Designing a minibinder against a single-stranded DNA-binding protein

The target was a single-stranded DNA-binding protein from a Bdellovibrionales bacterium, or possibly one domain of it. The binding site lay across its beta strands and a short loop, where threonines, exposed hydrophobic side chains and charged residues sat close together.

Target sequence: MQNAISLEADNQVRIQGKISRKIPLKYTPTGLPIAELVVAAPQTFLGRDSMGHFEVVLSGELAESVATFRIGNRVEIDGTLWTRSFKDRKGNKVQETKIIAKAIIGDKK

The starting design, a helical minibinder of 63 residues: MSEDEEEELALAEAIMAYIYEGDIDAAYRLYEKLLRRYRENGRMSAEARKLFEQFEIYFFVNQ

Folding the sequences together gives this model.
């Protein structure tokens, strides 16, 4: 019997917030559209509120759909947590976490 | 599967392996090789393309 680790493990995120930063739409060498947003959303821990800033990556048609979204627009995002690791110039391993969007609903304007 | 398609998939799987090992420089070099191959041939198998698009997200974000 070999590994039974499921690649279908549950990894789901839903957030609502306002766009606080927008990285313009770009296209990869194969033509894949990529957009990035930072969403400012309230969060609560032990009864205390703060604002979280969540990095969101959109690709394909979804990336194109947000081309007209503006800073300050309210959005609702469904997606998954995604991490990547790389080495900085000093050789230190750095890990970052982002949300890969599967769906986004926004109030235009 | 043709020999070209097997080579494409082998490159894509090697890129994924280097990413898992944390050897991002090696992964990027193979990614560039597969990209060059795509530009020369004008095509990529569906299997290799699925992996390649994920590599594009991996390397293109924040560039």
């Amino acid at each position: 019997m070999q590994n039974a680790i499921s690649l279908e493990a549950d990894n789901q995120v839903r957030i609502q917030g306002k766009i606080s930063r927008k990285i313009p739409l770009k296209y990869t060498p194969t033509g894949l559209p990529i957009a990035e947003l930072v969403v400012a959303a309230p969060q609560t821990f032990l009864g205390r509120d703060s604002m979280g800033h969540f990095e969101v990556v959109l690709s394909g048609e979804l990336a194109e759909s947000v081309a007209t979204f503006r800073i300050g627009n309210r959005v609702e995002i469904d997606g998954t947590l995604w991490t990547r690791s790389f080495k900085d110039r000093k050789g230190n391993k750095v890990q970052e976490t982002k949300i890969i969007a599967k769906a986004i609903i926004g109030d235009k304007k | 599967m043709s020999e070209d398609e097997e080579e494409e998939l082998a490159l894509a799987e090697a890129i994924m392996a280097y990413i898992y090992e944390g050897d991002i420089d090696a992964a990027y070099r193979l990614y560039e090789k597969l990209l060059r191959r795509y530009r020369e041939n004008g095509r990529m198998s569906a299997e290799a393309r699925k992996l390649f698009e994920q590599f594009e997200i991996y390397f293109f974000v924040n560039q």

All structures and effects on binding described here came from computation rather than experiment.

The binder engaged mainly through its third helix and the tail that followed it. The helix ran from the target's Thr28 and Thr30 toward Trp82 and Arg84, while the tail reached the target's Glu36, Val57 and Lys98. Each mutant was made from, and compared with, the current lead, initially the starting design.

The first mutant changed Glu56 to Thr and Ile57 to Leu in the third helix. Glu56 had hydrogen-bonded to the target's Thr28 and Thr30, and Ile57 had rested against its Leu32, Ser59 and Trp82. This mutant was expected to be a much weaker binder, and it could not be placed reliably on the target. Threonine may have been too short to replace glutamate, although the two effects could not be separated.

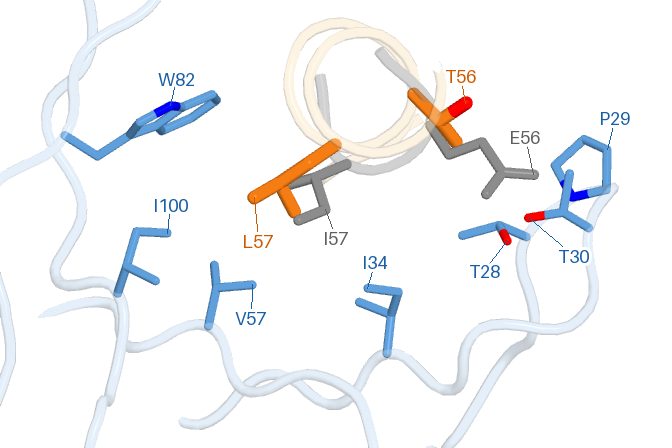
Glu56 to Thr and Ile57 to Leu, with old side chains gray, new ones orange, and target residues, including Thr28, Thr30 and Trp82, blue. The close-ups each come from a single predicted structure, whose polar contacts are dashed; only those that persist from model to model count as bonds in the text.

Next, Ile24 to Asn in the second helix was paired with Glu56 to His. Ile24 had grazed the target's Ser85 and Phe86, while Glu56 had held the threonines. A much weaker binder was again expected, with no dependable binding mode. Histidine probably imitated the carboxylate poorly, but losing Ile24 may also have mattered.

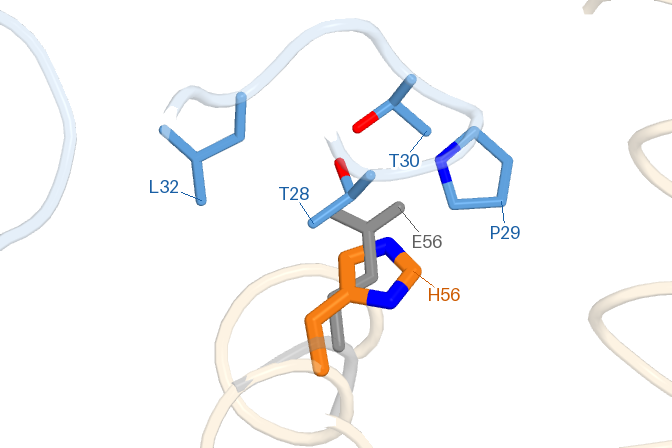
Glu56 to His near the target's Thr28, Pro29, Thr30 and Leu32.

Phe60 to Lys replaced a third-helix ring that lay against the target's Lys26, Tyr27, Thr28 and Ile34. The mutant was expected to be a weaker binder. Its placement was uncertain, but lysine plausibly gave up aromatic packing and brought a like charge toward Lys26.

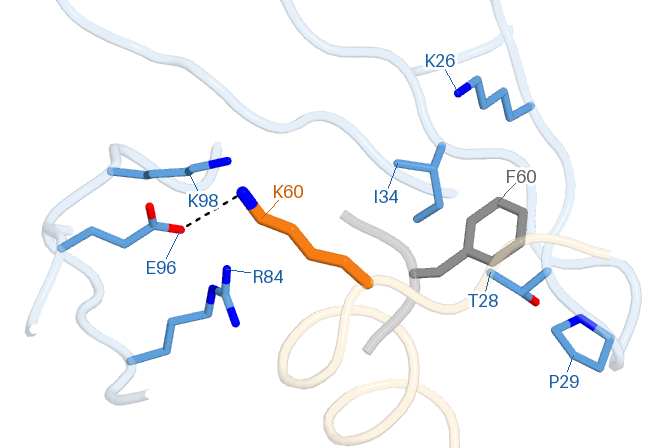
Phe60 to Lys among target residues including Lys26, Thr28 and Ile34.

Arg49 to His came with Ile57 to Asn, both in the third helix. Arg49 had only brushed the target's Thr30, whereas Ile57 had covered its Leu32 and Trp82. The expectation was a much weaker binder, and no convincing complex emerged. A polar amide on a hydrophobic patch was a likely cause, though it was not tested alone.

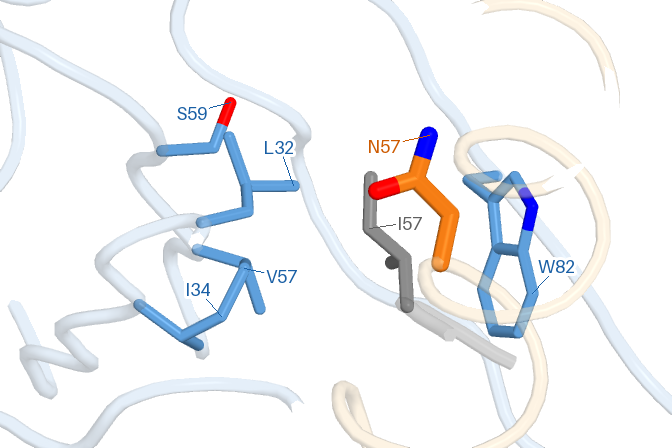
Ile57 to Asn near the target's Leu32, Ser59 and Trp82.

In the same helix, Arg49 to Leu was combined with Glu53 to Gln. The arginine had skimmed the target's Thr30, and the glutamate had leaned on its Leu32. This mutant was expected to be a stronger binder and became the current lead. Leu49 settled against Thr30, while Gln53 kept the Leu32 contact and hydrogen-bonded to Thr30. The binder's Asn62 also gained contact with the target's Ile23 and backbone hydrogen bonds to its Arg84 and Lys98. A closer fit around Thr30 may have helped, through either substitution or both.

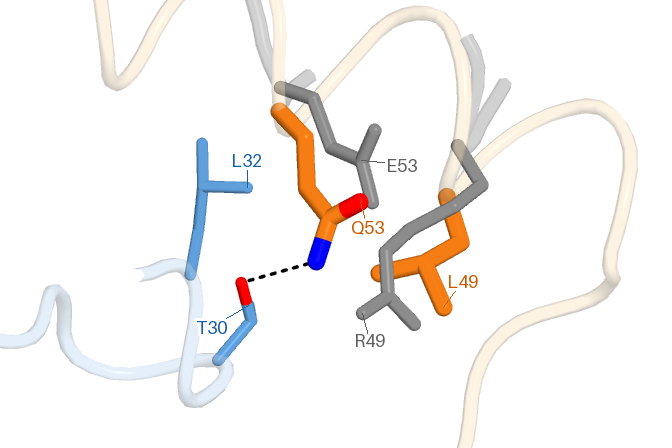
Arg49 to Leu and Glu53 to Gln beside the target's Thr30 and Leu32.

Val61 to Leu enlarged a tail residue that touched the target's Val57, Arg84 and Lys98. Expected binding was about the same, so valine stayed. The binder shifted, and Leu61 met the target's Val57, Trp82 and Ile100 while keeping its backbone hydrogen bond to Arg84. The binder's Tyr58 came away from Trp82, so gains and losses may have cancelled.

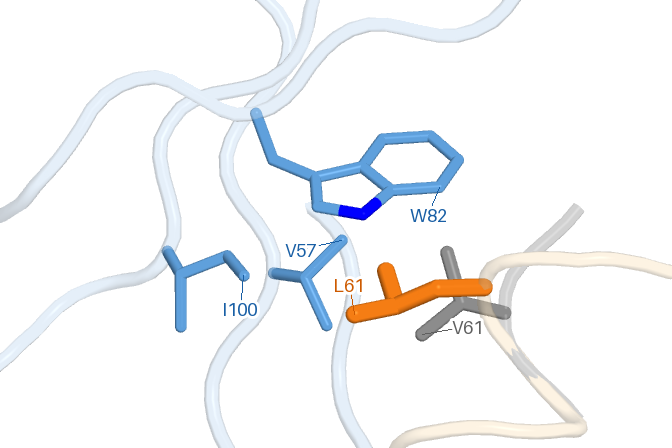
Val61 to Leu near the target's Val57, Trp82 and Ile100, with the old binder laid onto the new pose.

Another mutant carried Asp25 to Pro in the second helix and Tyr58 to Phe in the third. Asp25 had formed a salt bridge with the target's Lys87, and Tyr58 had contacted its Trp82, Arg84 and Ser85 backbone. It was expected to be a comparable binder and was not kept. In a shifted pose, Pro25 made no lasting contact and Phe58 retained only Trp82. New contacts from the binder's Phe60 and Asn62 perhaps compensated.

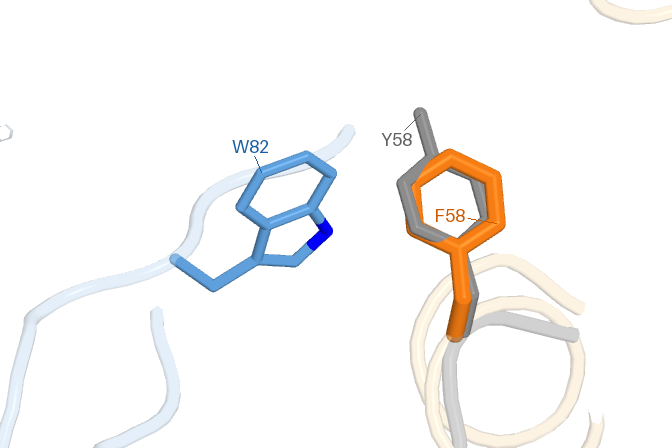
Tyr58 to Phe beside the target's Trp82, with the old binder superimposed on the new pose.

Phe52 to Asp altered a third-helix residue whose ring lay on the target's Thr30. A stronger binder was expected, and this became the current lead, retaining Leu49 and Gln53. Asp52 hydrogen-bonded to Thr30, suggesting that a small acceptor suited this polar residue better than a ring. The binder's Tyr58 gained a hydrogen bond to the target's Trp82, although Gln53 lost its bond to Thr30 and the Asp25 salt bridge disappeared.

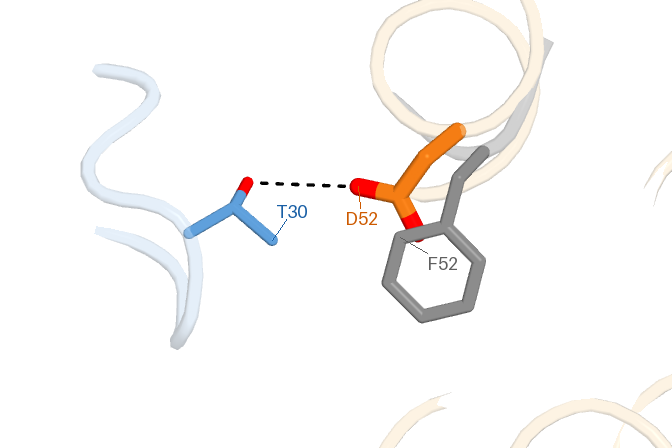
Phe52 to Asp beside the target's Thr30.

Val61 to Leu was then made in this lead, where valine touched the target's Glu36, Val57, Arg84 and Lys98. Here the mutant was expected to be a much weaker binder. Leu61 met the target's Glu36, Trp82 and Lys98, and the binder's Asp52 and Tyr58 lost their new hydrogen bonds. The larger side chain, tolerated earlier, apparently fitted this arrangement less well.

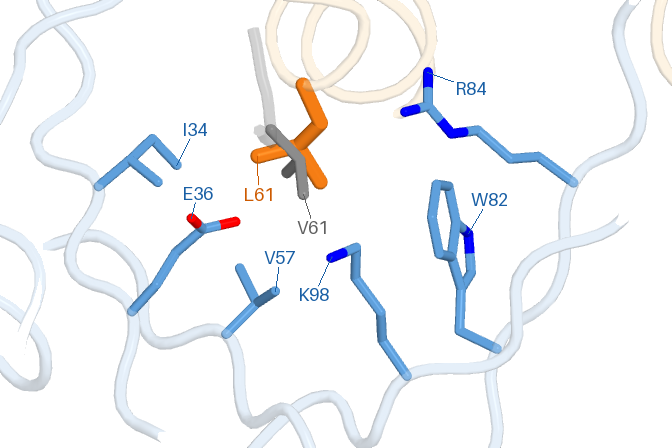
Val61 to Leu among target residues including Glu36, Trp82 and Lys98.

Gln53 to Glu restored the original residue at a position touching the target's Leu32. Little change in binding was expected, and glutamine stayed. Glu53 kept the contact, so charge seemed unimportant here. The binder's Leu49 left the target's Thr30 and Tyr58 lost its hydrogen bond to Trp82, suggesting that neither contact was essential.

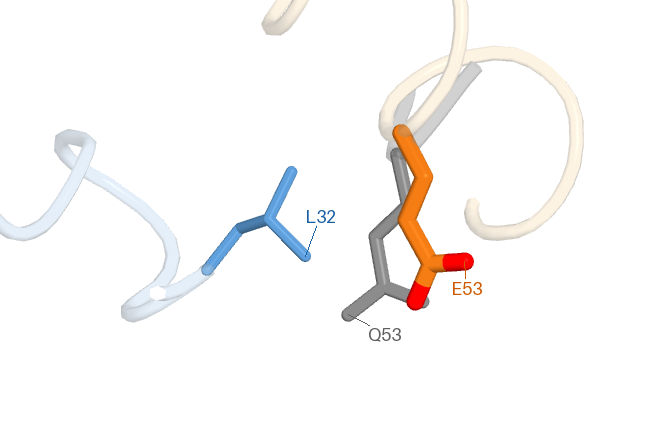
Gln53 to Glu beside the target's Leu32.

Ile57 to Val was next paired with Val61 to Leu. Ile57 had rested on the target's Trp82, and Val61 among its Glu36, Val57, Arg84 and Lys98. The result was expected to be a much weaker binder. Both new residues touched Trp82, but Leu61 no longer packed against Arg84, and the binder's Asp52 lost its bond to Thr30. Since leucine alone had done similar harm, the effect at position 57 remained unclear.

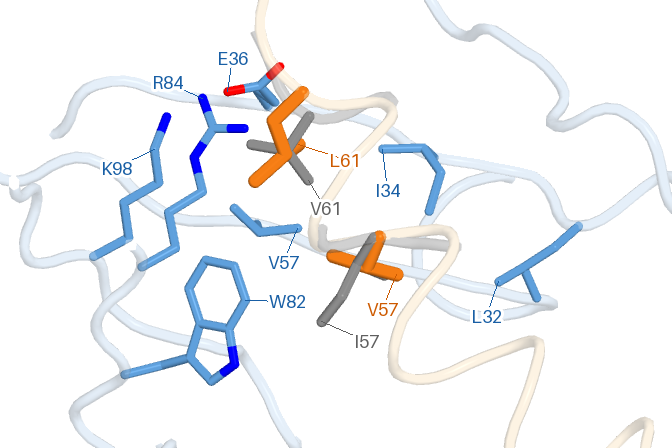
Ile57 to Val and Val61 to Leu near the target's Glu36, Val57, Trp82 and Arg84.

Ile24 to Asp changed a second-helix residue in only glancing contact with the target's Ser85. The mutant was expected to be a much weaker binder and found no reliable placement. So light a contact did not explain this, though a charge may have disturbed the binder's own packing.

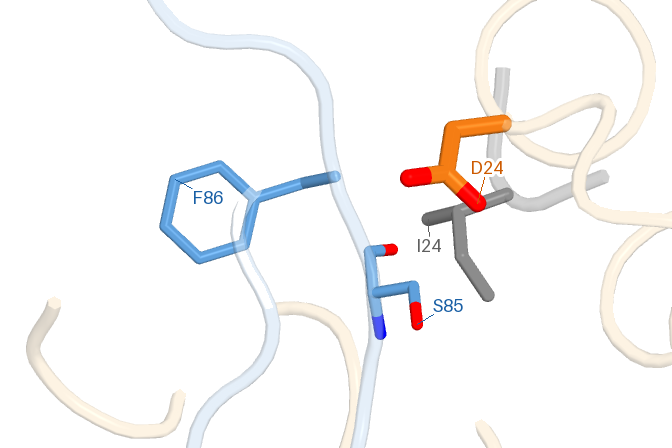
Ile24 to Asp near the target's Ser85 and Phe86.

Phe60 to Tyr added a hydroxyl to a residue that now lay on the target's Thr28 and Pro29, with its backbone bonded to Lys26. A weaker binder was expected. Tyr60 moved onto the target's Ile34, Glu36 and Val57, hydrogen-bonding to Glu36, and in the shifted pose the binder's Leu49 and Ile57 lost their partners. The new bond probably did not repay the rearrangement.

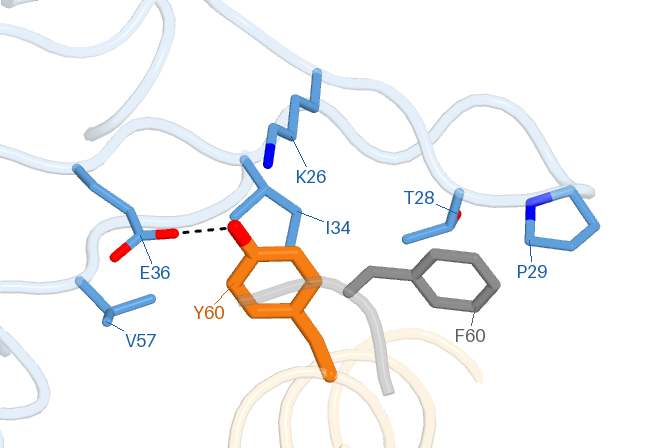
Phe60 to Tyr among target residues including Thr28, Ile34 and Glu36.

Ser45 to Pro fell in the loop before the third helix, where serine had no persistent target contact. This mutant was expected to be a much weaker binder, with no well-defined complex. Direct contacts offered no explanation, but proline's rigid backbone may have mispositioned the helix.

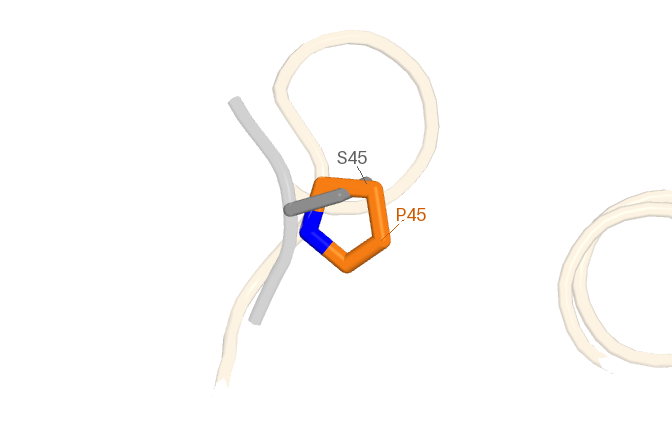
Ser45 to Pro, with no target residue close enough to be drawn.

Tyr58 to Lys replaced a residue that both packed against and hydrogen-bonded to the target's Trp82 and Arg84. The expected result was a much weaker binder, whose position was unresolved. Because phenylalanine had been tolerated in an earlier double mutant, loss of the ring or repulsion from Arg84 seemed likelier causes than loss of the hydroxyl.

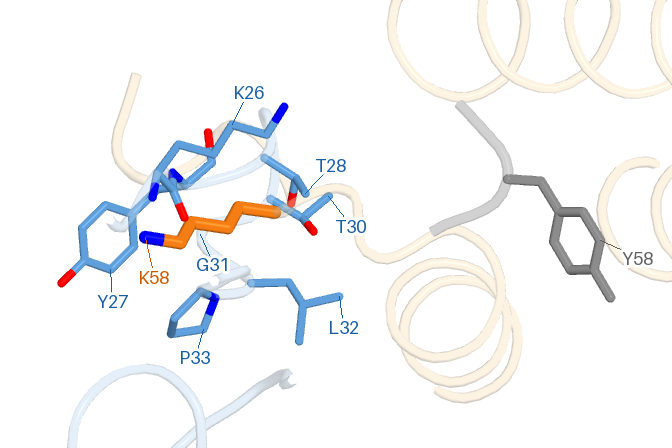
Tyr58 to Lys, with the mutant laid onto the earlier design's pose and target residues Lys26 through Pro33 drawn.

Ile19 to Val in the first helix accompanied Val61 to Leu. Ile19 had made no regular target contact, while Val61 had occupied its site by the target's Arg84 and Lys98. This was expected to be a weaker binder. Val19 stayed clear of the interface, and Leu61 moved to the target's Val57, Trp82 and Ile100, losing its backbone bond to Arg84. Leucine probably caused the decline, but the contacts did not explain why it was milder than with leucine alone.

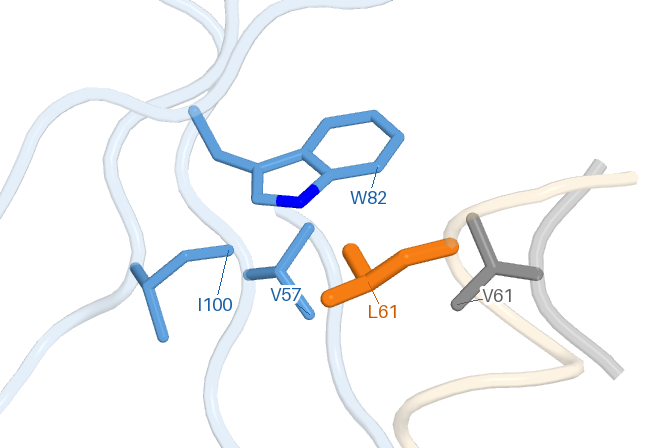
Val61 to Leu by the target's Val57, Trp82 and Ile100, with the old binder overlaid on the new pose.

Glu21 to Ala, also in the first helix, was likewise combined with Val61 to Leu. Glu21 had no consistent target partner, and Val61 had the same neighbours as before. A much weaker binder was expected. Ala21 formed no lasting contact, and Leu61 met the target's Glu36, Trp82 and Lys98 as it had alone in this lead, again implicating leucine.

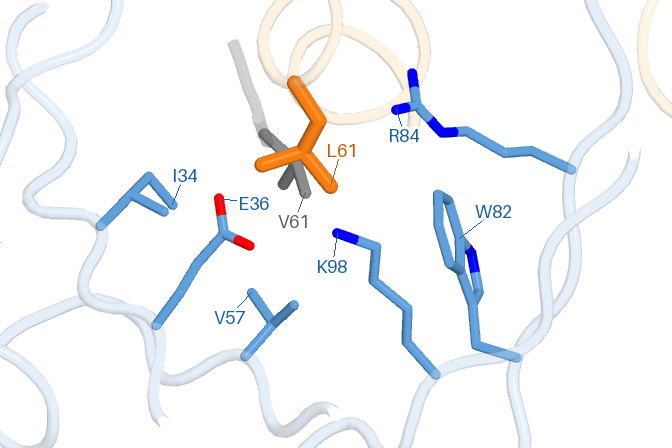
Val61 to Leu with target residues including Glu36, Trp82 and Lys98.

Ser45 to Pro was joined with Phe60 to Tyr. The serine had stood apart from the interface, while the phenylalanine had contacted the target's Lys26, Thr28 and Pro29. The mutant was expected to be a much weaker binder and could not be positioned with confidence. It resembled the proline single mutant, so that substitution may have been enough.

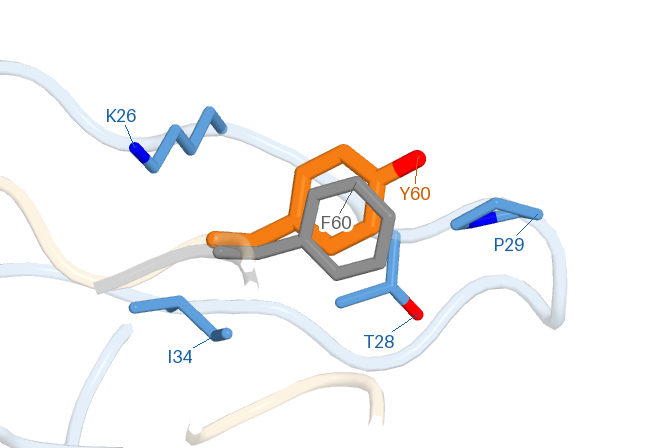
Phe60 to Tyr near the target's Lys26, Thr28, Pro29 and Ile34.

The best design overall carried Arg49 to Leu, Phe52 to Asp and Glu53 to Gln. It was expected to be a much stronger binder than the starting design, although its interface was predicted with only moderate confidence.

Final sequence: MSEDEEEELALAEAIMAYIYEGDIDAAYRLYEKLLRRYRENGRMSAEALKLDQQFEIYFFVNQ

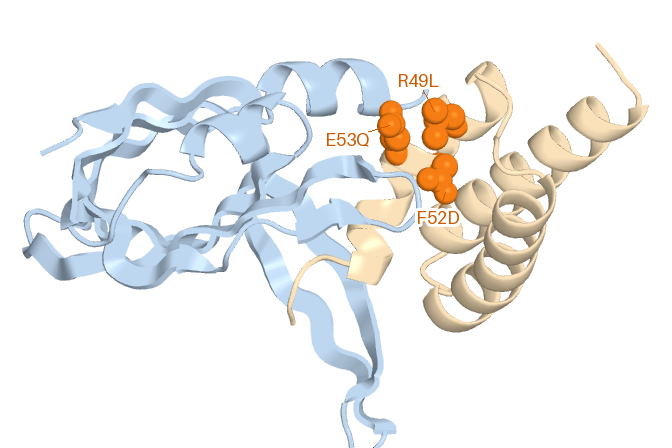
The whole final complex, with the target pale blue, the binder pale orange and the side chains that differ from the start as orange spheres.

The predictions favored a binder that offered hydrogen-bond acceptors to the target's threonines, with Asp52 meeting Thr30 and Glu56 meeting both Thr28 and Thr30. Beside them, the binder's Leu49 supplied nonpolar contact, though its benefit was never isolated, and position 53 accepted glutamine or glutamate. Further along, the predictions favored hydrophobic Ile57 and an aromatic residue at 58 against the target's Trp82, phenylalanine at 60, and a compact valine at 61, with the tail's backbone bonding to the target's Glu36, Arg84 and Lys98. They disfavored lysine at binder positions 58 or 60, tyrosine at 60, and leucine at 61 once Asp52 was present. Aspartate at 24 and proline at 45 were also disfavored, despite lying at or beyond the edge of the interface.